The starting design was a 94-residue minibinder modelled against a 5'-nucleotidase C-terminal domain-containing protein from a Marinimicrobia bacterium. Every structure and outcome here was computed, and no binding was measured.

Target sequence: MGGLARKATIIENLSNQNINPIVLDAGDLFFKKDKIEPGITTDIAKINANIIVESFNKMGCDAFSPGSKDFASGLKFLKSLEKKSNFPFISANLANKKGELLFQPYVINKHKGNRVAIVGLTSEFVSSEVTVLEPILALQNIVNKIGSDADLLILLFNASDSDLNNLYSSQIPVDFVLRSKGRVRSSDGGSKIPTYSAGDRGKIIYRFDLNLVDSNLPFIDIAWSENTNDRINSRLNKMKKGDESAVLEFLYKDDPATLNRIKNYKNQLEMANQLLENAINTVGFSKIELGKTVFDRPDILKIVDRGKVKIKDISGPPIGPILPPQPDHKGRMPGDAHYNHNH

Starting design: MEVEVSLTRDEDGRLVLRAVLSSEEGGIEVDRSRRFAPDASVAELFEAEPELFDSAAEEFAERLGDPLLSRGLRKELKRKLYEVLRRVAPEQAR

The predicted pose of the binder on its target:
């Protein structure tokens, strides 16, 4: 169980490289189910949630947006986690039954001379304690309040598909969406706001490189153009059959079908390059695998081990890792799989 | 509210870059287009888009009485131009 401790090592390594990443979580962090069985199962889940807070306090976190599942042990417990946290819990649309916001709606971070607004948002869910204000209207109100105080806006959105589609049709100037529900990413090549669902399968950190040049322009996900360049260059190189100096049109001069394929490949490559040249602001995406070569950060491992002792003390003989019930979506932290019940 | 970008060919084979912004509620529509030579390059289309898209977004936001809308509209128009060019690239890039 080295997920948290290995993630902390990666984040520390990036900071040592003077990258200083913005570390974010878009919800459903503390609990993986809407309901937890009463008794010892609830006690174990609460211990694990406190381990996450202590770990995030040490490794660094810049903002967390509560999702629907984070209320699984009630509002009072979630507020106790907030009190222990050295990072903000943010939401533009989670309110009490009187309509008053439960958390600050956003933060603005300065990062290398840029003002980064980070807004929290959650799709509707049923609760006796929480009123979920309509998310797109709430977001519009917050964006109006931010005005020109930010150079880019990142949305942390525990989003249904319906609300995500409403966001895309809203013309609200959101630059990037980190989603805690739904698919990992869209392959639309920039036709919509770049949107990613962070998954935790295979113990992976998702890294996004946002290059801001002009705050009035959209961010374009460059993955399509990069993948096109890689694929086409690989195919063209294979057609050279090891002769790097080969001229393909001459090599295949007597094969009109292959000549047409070469022409089409080169046209696709030229378009990919033109689209990259005209993508002023860009989003790059990469995965960092938490393999065996990534050492556990000792202070985080110590927190995790103390939590295991507490769990042992309240549950009796040691229980090894239990495979979680079917996960409801990617984005869960690895190693938090001590769920004893599926609800 | 709808935002549409298209790149088509007219009867003479000229490329036509068009932006249409419309509001269901007010019957407000801004429809801007520009014609290019049949063999116009992608670079020529990108050079023209700020005048076409920025003016369309500003006019539409003004007529709706919401000047803050213009920034989001310009971002969406550029994203839609990206989509259109990506889909028609083999036919339009020469």
């Amino acid at each position: 169980m080295g997920g948290l401790a290995r993630k902390a090592t990666i984040i520390e390594n990036l900071s040592n490289q003077n990258i200083n990443p913005i570390v974010l979580d878009a919800g459903d962090l503390f609990f993986k189910k809407d309901k937890i069985e009463p008794g010892i199962t609830t006690d174990i889940a609460k211990i694990n949630a406190n381990i996450i807070v202590e770990s995030f306090n040490k490794m660094g976190c810049d903002a967390f947006s509560p999702g629907s599942k984070d209320f699984a042990s009630g509002l009072k417990f979630l507020k106790s986690l907030e009190k222990k946290s050295n990072f903000p819990f943010i939401s533009a649309n989670l309110a009490n039954k009187k309509g008053e916001l439960l958390f600050q709606p956003y933060v603005i971070n300065k990062h290398k001379g840029n003002r980064v607004a980070i807004v929290g948002l959650t799709s509707e869910f049923v609760s006796s304690e929480v009123t979920v204000l309509e998310p797109i209207l709430a977001l519009q109100n917050i964006v109006n309040k931010i005005g020109s105080d930010a150079d880019l806006l990142i949305l942390l959105f525990n989003a249904s598909d319906s609300d995500l589609n409403n966001l895309y049709s809203s013309q609200i100037p959101v630059d990037f969406v980190l989603r805690s529900k739904g698919r990992v990413r869209s392959s639309d090549g920039g036709s919509k706001i770049p949107t990613y669902s962070a998954g935790d399968r295979g113990k992976i950190i998702y890294r996004f490189d946002l290059n801001l040049v002009d705050s009035n322009l959209p961010f374009i996900d460059i993955a399509w153009s990069e993948n096109t360049n890689d694929r086409i260059n690989s195919r063209l190189n294979k057609m050279k059959k090891g002769d790097e100096s080969a001229v393909l049109e001459f090599l295949y001069k007597d094969d009109p079908a292959t000549l047409n394929r070469i022409k089409n490949y080169k046209n696709q490559l030229e378009m990919a390059n033109q689209l990259l040249e005209n993508a002023i602001n860009t989003v790059g995406f990469s995965k960092i695998e938490l393999g065996k070569t990534v050492f556990d950060r000792p202070d985080i491992l110590k927190i995790v081990d103390r939590g295991k002792v507490k769990i042992k003390d309240i549950s009796g003989p040691p229980i090894g890792p239990i495979l979680p019930p079917q996960p409801d979506h990617k984005g869960r932290m690895p190693g938090d799989a001590h769920y004893n019940h599926n609800h | 509210m709808e935002v549409e970008v298209s790149l088509t060919r007219d009867e003479d084979g000229r490329l036509v870059l068009r932006a249409v912004l419309s509001s269901e509620e007010g019957g407000i529509e801004v429809d801007r287009s520009r014609r290019f030579a049949p063999d116009a390059s992608v670079a020529e289309l990108f050079e023209a888009e700020p005048e076409l898209f920025d003016s369309a977004a500003e006019e539409f936001a003004e007529r709706l009485g919401d000047p803050l809308l213009s920034r989001g509209l310009r971002k969406e128009l550029k994203r839609k131009l990206y989509e259109v060019l990506r889909r028609v690239a083999p036919e339009q890039a020469r």

The binder lay with its second helix across the target; residues numbered above 94 are the target's. At one end, Arg71 and Lys75 hydrogen-bonded to the backbone of target Ser215, Lys75 formed a salt bridge with Asp175, and Glu76 hydrogen-bonded to Gln171. In the middle, Lys78 and Arg79 flanked target Pro218. Further along, Tyr82 and Leu85 met Leu275, while Arg86 lay against Trp224 and bonded to the Asp188 backbone. From the binder's first helix, Val42 and Phe46 rested on the target helix bearing Met271, Gln274, Leu275 and Asn278. This design was the first baseline.

## Round 1

L69R, R86E and A93S lowered predicted affinity. Glu86 stayed against target Gly189 and Trp224 but lost arginine's hydrogen bond to the Asp188 backbone, as expected of a carboxylate, which cannot donate one. Positions 69 and 93 were marginal to the interface before and after. Glu76 also lost its bond to Gln171, and the starting design was retained.

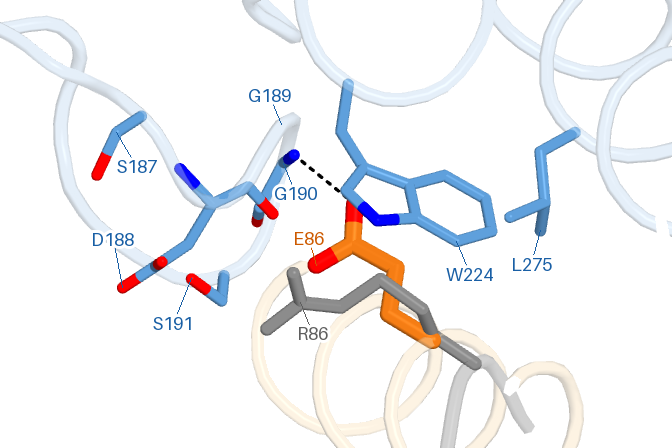
R86E near target Asp188, Gly189 and Trp224, with the old side chain gray, the new one orange and target residues blue. These views use one predicted model apiece and draw its polar contacts as dashes; the description keeps to bonds found in a majority of the models.

## Round 2

With A43S, F46E, L85F and R86H, the design ranked far lower and was dropped. It could not be placed reliably on the target. Phe46 and Leu85 had both covered target Leu275, so a charge at one and a bulky ring at the other may have disturbed that nonpolar contact, although no mutation was isolated.

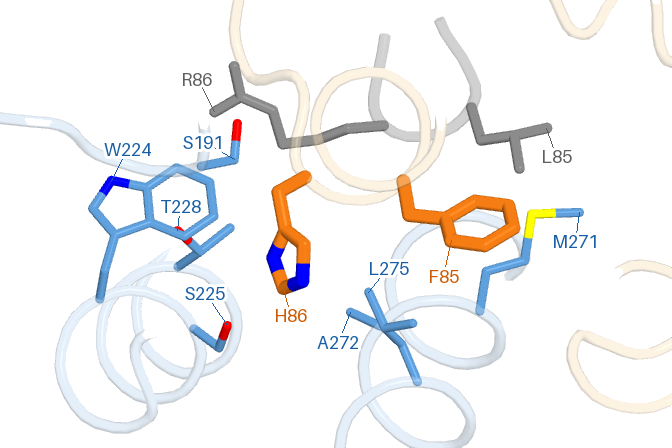
R86H and L85F with target Trp224, Met271 and Leu275.

## Round 3

A89G raised predicted affinity and became the baseline. Ala89, in the loop after the second helix, had rested on target Met271, which glycine only grazed, while Tyr82 gained contact with Asn278. Glycine's flexibility may have let the helix end settle better, since the smaller residue itself added no contact.

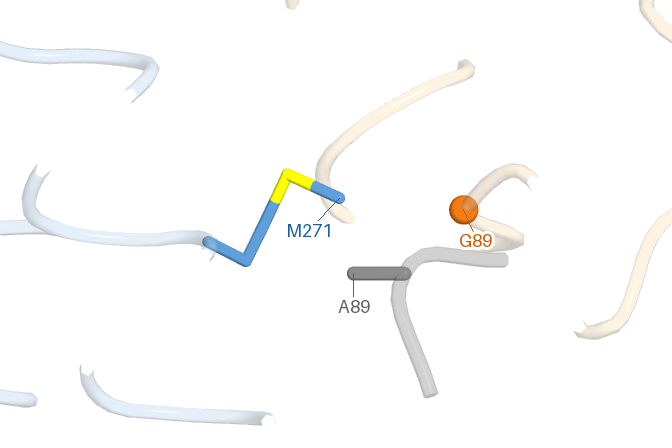
A89G beside target Met271.

## Round 4

R74T, L85I and R86L gave a design expected to be a much weaker binder, and it was set aside. No dependable pose emerged. Arg74 had made no lasting target contact, but Leu85 and Arg86 had both met Leu275. Leucine could not reproduce Arg86's hydrogen bond, and the β-branched threonine and isoleucine may have suited the helix poorly.

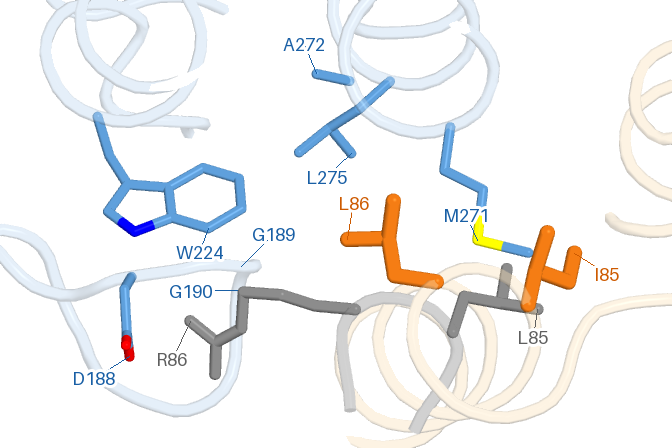
R86L and L85I near target Asp188, Trp224 and Leu275.

## Round 5

M1V, K78W and Y82R left predicted affinity about the same, so the baseline stood. Trp78 kept lysine's contacts with target Leu217 and Pro218 and extended to Ile220 and Ile280, a nonpolar surface suited to an indole ring. Arg82 stayed against Ile220 and Leu275 but bonded to the Leu275 backbone in place of those of Asn278 and Ala279. Val1 met Gln171 as methionine had, and Arg71 gained backbone bonds to Ala150 and Asp151. Gains and losses may have cancelled.

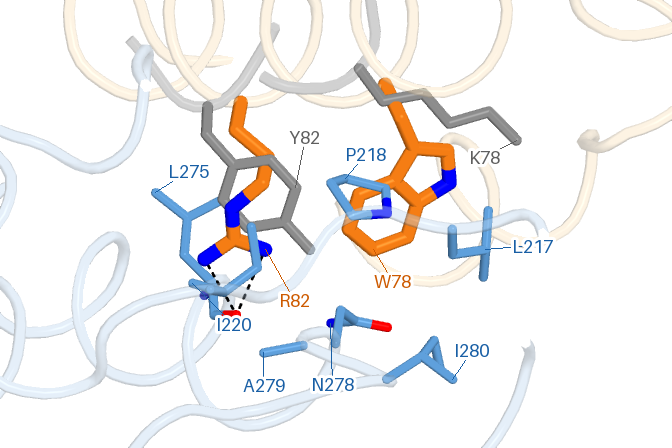
Y82R and K78W with target Leu217, Pro218, Ile220, Leu275 and Ile280.

## Round 6

Predicted affinity was far lower with R71K, Y82R and P90Q, which were not adopted. Lys71 touched target Pro173 and no longer bonded to Ser215. Arg82 retained only Ile220, without the Leu275 bond it had made in round 5, and Gln90 merely brushed Gln268. Backbone hydrogen bonds thus disappeared at two separate sites, a plausible cause of the decline.

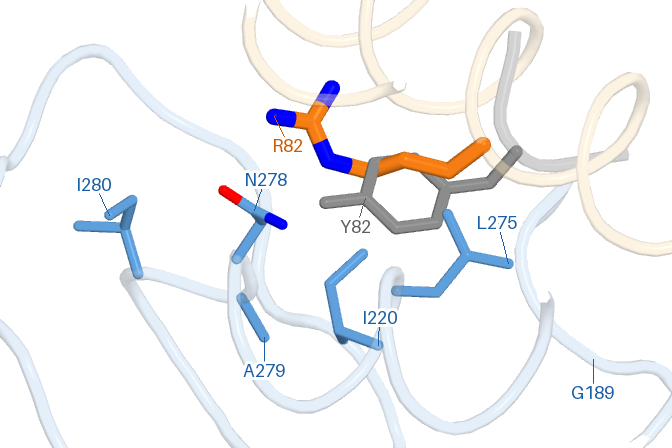
Y82R near target Ile220, Leu275, Asn278 and Ala279.

## Round 7

The variant carrying R71A, E83Y and R86H ranked far below the baseline and was discarded. Ala71 was too short to reach target Ser215. Tyr83 spread from Ser191 onto Gly189 and Gly190, while His86 gave up the Asp188 bond and lay against Trp224, Ser225, Thr228 and Leu275. Tyr82 exchanged its bonds to Asn278 and Ala279 for one to Ser225. The new contacts apparently did not compensate for the lost backbone bonds.

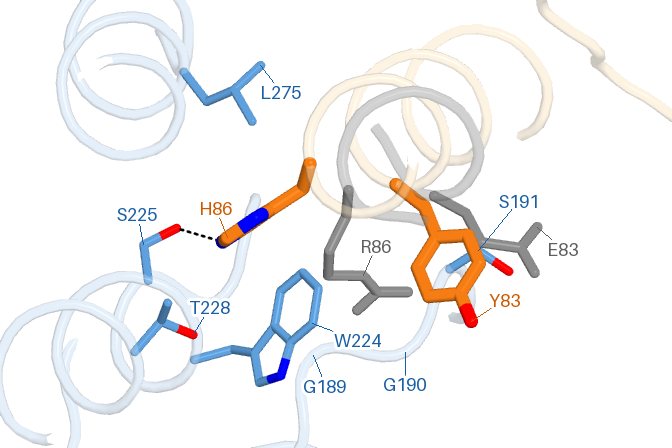
R86H and E83Y with target Gly189, Ser191, Trp224 and Thr228.

## Round 8

V42L, F46Y and E76D sharply lowered predicted affinity and were not kept. Each was chemically conservative, yet the binder's position became uncertain. Leucine added bulk where Val42 had met target Met271 and Gln274, tyrosine added a hydroxyl near Leu275, and aspartate shortened the side chain that had bonded to Gln171. Their separate effects could not be resolved.

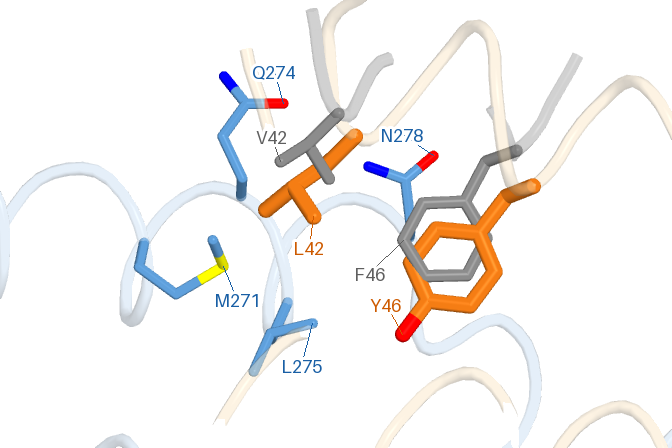
F46Y and V42L, laid onto the earlier design's pose, with target Met271, Gln274, Leu275 and Asn278.

## Round 9

V42L, R71E and L85W yielded a much weaker predicted binder, leaving the baseline in place. The model found no convincing arrangement. Glu71 could not donate Arg71's bond to target Ser215 and would bring negative charge near Asp151. The larger residues at 42 and 85 may also have crowded the target helix carrying Met271 and Leu275.

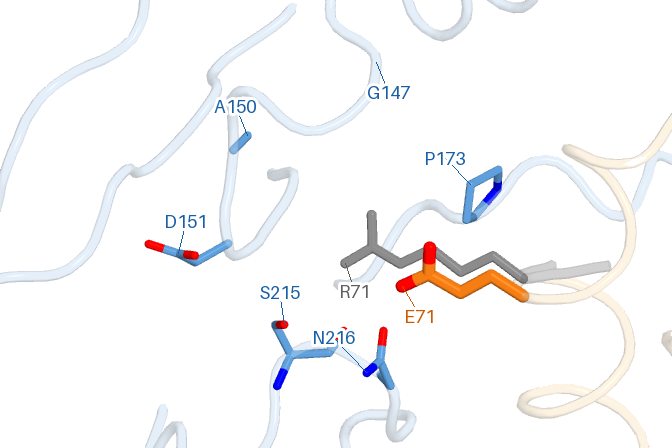
R71E, laid onto the earlier design's pose, near target Asp151, Pro173 and Ser215.

## Round 10

R86W alone ranked lower and was not carried forward. Tryptophan kept target Trp224 and Leu275 and added Met271 and Ala272, but lost Gly189 and the Asp188 bond. Lys75 also lost its bond to Ser215, and Tyr82 its bond to Ala279 and contact with Asn278. The ring suited its nonpolar surroundings, but accommodating it in this sequence seemed to displace other contacts along the helix.

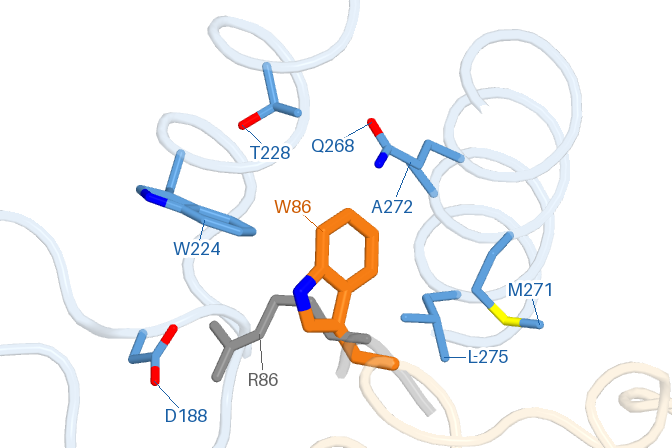
R86W with target Asp188, Trp224, Met271, Ala272 and Leu275.

## Round 11

After R79W, Y82E and E83S, predicted affinity was much lower, and the variant was abandoned without a reliable pose. Arg79 and Glu83 had lain against the target loop around Ser191. Tyr82 had covered Ile220 and Leu275 and bonded to nearby backbone, roles for which a short, acidic side chain was probably ill suited.

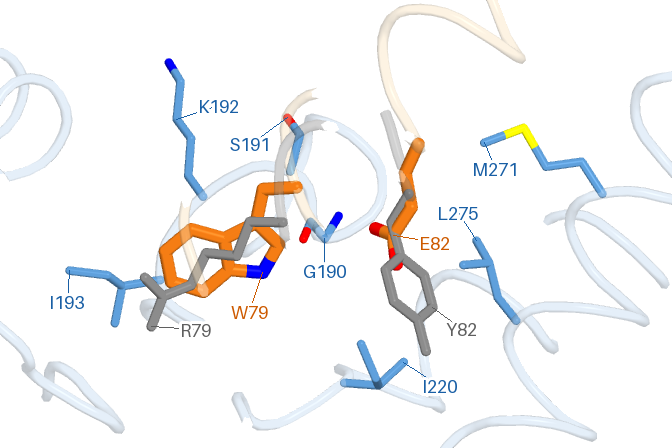
R79W and Y82E near target Ser191, Lys192, Ile220 and Leu275.

## Round 12

V42T, L69F, K78R and R86M ranked far lower together, and the baseline was unchanged. Their contacts could not be assigned with confidence. Thr42 put a hydroxyl where valine had met target Met271, and Met86 lacked arginine's means of bonding to Asp188. Leu69 had been peripheral, and arginine preserved the charge of Lys78 beside Pro218. The cause remained unresolved.

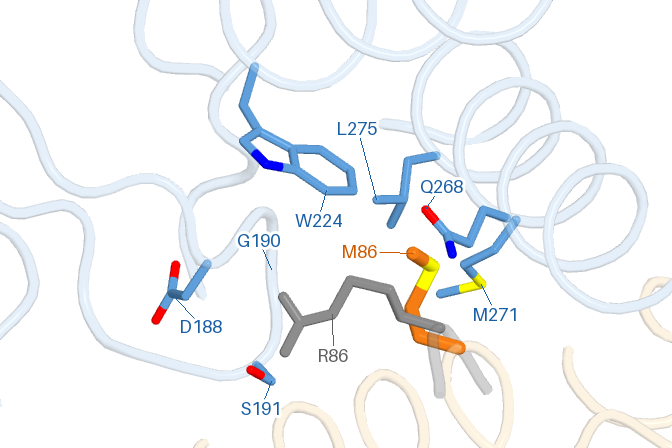
R86M near target Asp188, Trp224 and Leu275.

## Round 13

With V3I, V42P and E83A, the design was expected to be a weaker binder and was not pursued. Ile3 met target Gln171 more fully, Pro42 kept Met271 and Gln274, Ala83 kept Ser191, and Pro90 gained Gln268. These contacts did not explain the loss, though proline may have strained the first helix.

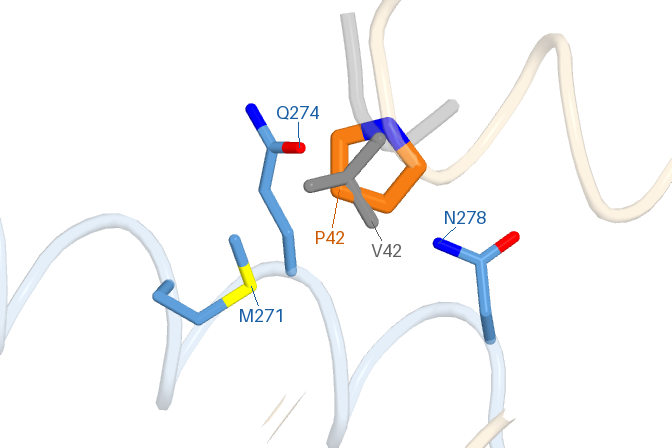
V42P with target Met271, Gln274 and Asn278.

## Round 14

G72N, K75S and R86L reduced predicted affinity greatly and were rejected. The complex had no well-defined pose. Serine lacked the length and charge for Lys75's salt bridge to target Asp175, and Leu86 again removed the donor to Asp188. Asn72 also added bulk where glycine had skimmed Gln171 and Pro173. Any of these could have contributed.

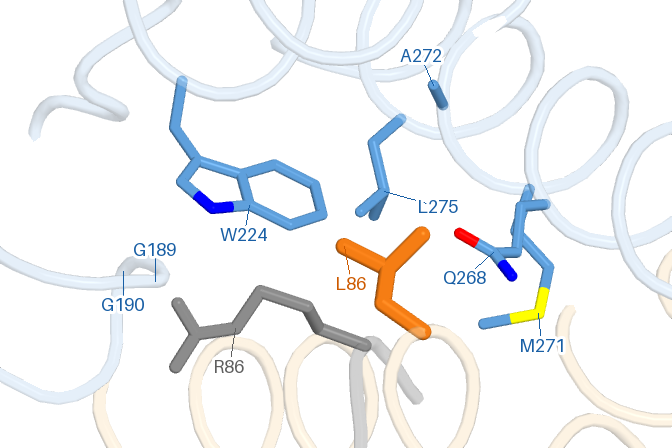
R86L near target Gly189, Trp224 and Leu275.

## Round 15

K78W, Y82R and R86W ranked higher and formed the new baseline. Trp78 added target Ile280 to Leu217 and Pro218, and Arg82 lay along Ile220 and Leu275, bonding to the Leu275 backbone. Trp86 gave up the Asp188 bond but spanned Trp224, Thr228, Gln268, Met271, Ala272 and Leu275. Elsewhere, Arg71 gained bonds to the Ala150 and Asp151 backbones, Leu68 reached Gly147, and Glu76 lost its bond to Gln171.

K78W and Y82R had been neutral alongside M1V, and R86W unfavorable alone, so the gain appeared to depend on the combination. Flexible arginine at 82 may have accommodated the neighboring tryptophans better than tyrosine could.

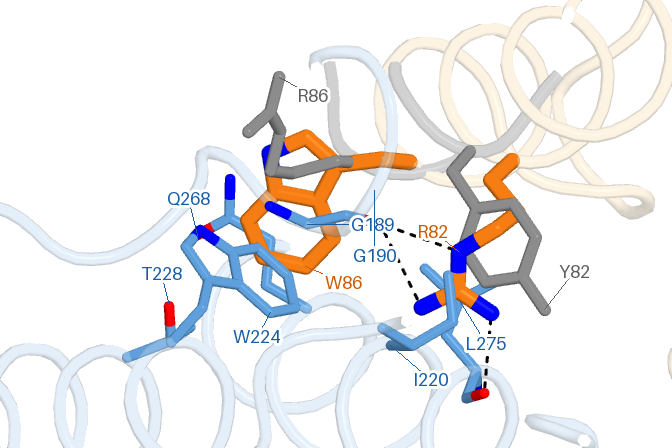
R86W and Y82R with target Ile220, Trp224, Thr228, Gln268 and Leu275.

## Round 16

P50Y, D54A, R71K and E76H increased predicted affinity, and all were carried forward. Lys71 kept its bond to target Ser215, unlike in round 6, but lost arginine's bonds to Ala150 and Asp151. His76 rested on Gln171 as glutamate had. Positions 50 and 54, in the first helix, had no persistent target contact before or after. The contacts offered no clear explanation; replacing proline and aspartate may have steadied that helix, but no mutation could be credited individually.

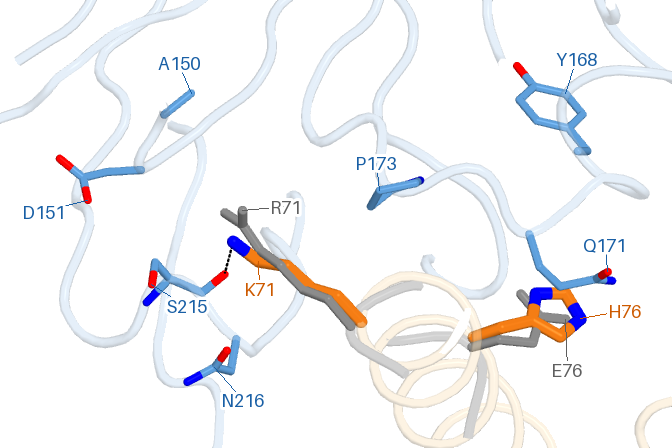
R71K and E76H with target Ala150, Asp151, Gln171 and Ser215.

## Round 17

V42A gave a far lower predicted affinity and was not retained. Alanine still touched target Met271 but no longer reached Gln274, which Phe46 took up. His76 gained contacts at Ser169 and Ser170, while Arg82 lost its bond to Leu275, Lys75 left Pro218, and Leu68 left Asn144. Such widespread changes from one mutation suggested that valine helped set the position of the whole binder.

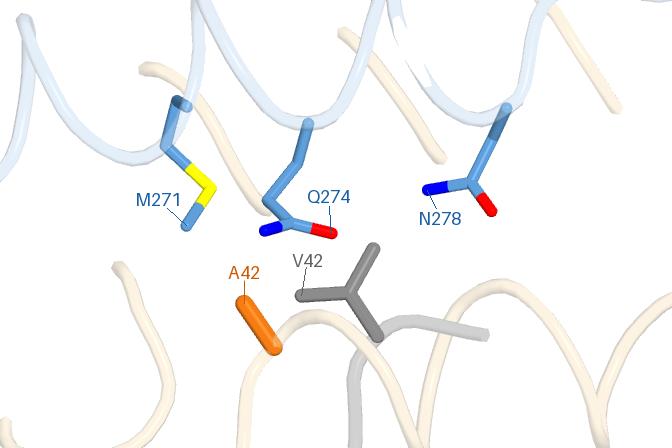
V42A beside target Met271, Gln274 and Asn278.

## Final design and target preferences

The best design was that of round 16, carrying P50Y, D54A, R71K, E76H, K78W, Y82R, R86W and A89G. It ranked far above the start, and its interface was predicted with confidence.

Final design: MEVEVSLTRDEDGRLVLRAVLSSEEGGIEVDRSRRFAPDASVAELFEAEYELFASAAEEFAERLGDPLLSKGLRKHLWRKLREVLWRVGPEQAR

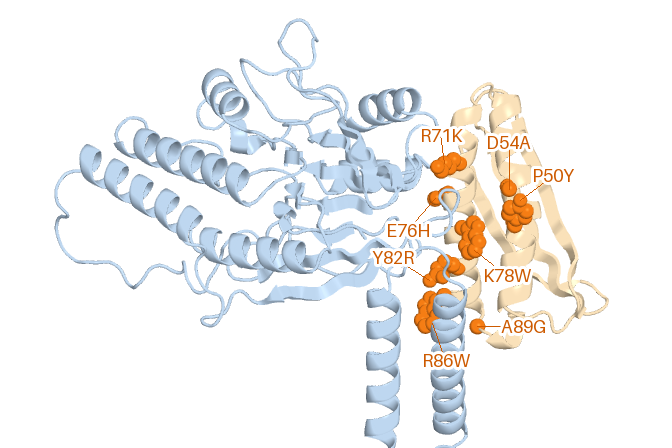
The whole final complex, with the target pale blue, the binder pale orange and side chains that differ from the start as orange spheres.

The predictions favored a binder helix with basic residues at one end and broad nonpolar contacts toward the other. Long, positive side chains at binder positions 71 and 75 supplied hydrogen bonds to the target's Ser215 backbone and, from Lys75, the salt bridge to Asp175. Arg79 covered the loop around Ser191. Tryptophans at 78 and 86 were favored as a set with Arg82, covering the Leu217, Pro218 and Ile280 surface and the region between Trp224 and Leu275. Val42, Phe46 and Leu85 supplied nonpolar contact with the target helix bearing Met271 and Leu275, and glycine was preferred to alanine at 89.

The clearest changes to avoid were shrinking Val42 to alanine and introducing Trp86 without its partners. Designs also ranked lower whenever they altered Phe46 or Leu85, removed the positive charge at 71 or 75, or placed an acid at 82 or 86, although those mutations always came with others and their individual costs remained uncertain.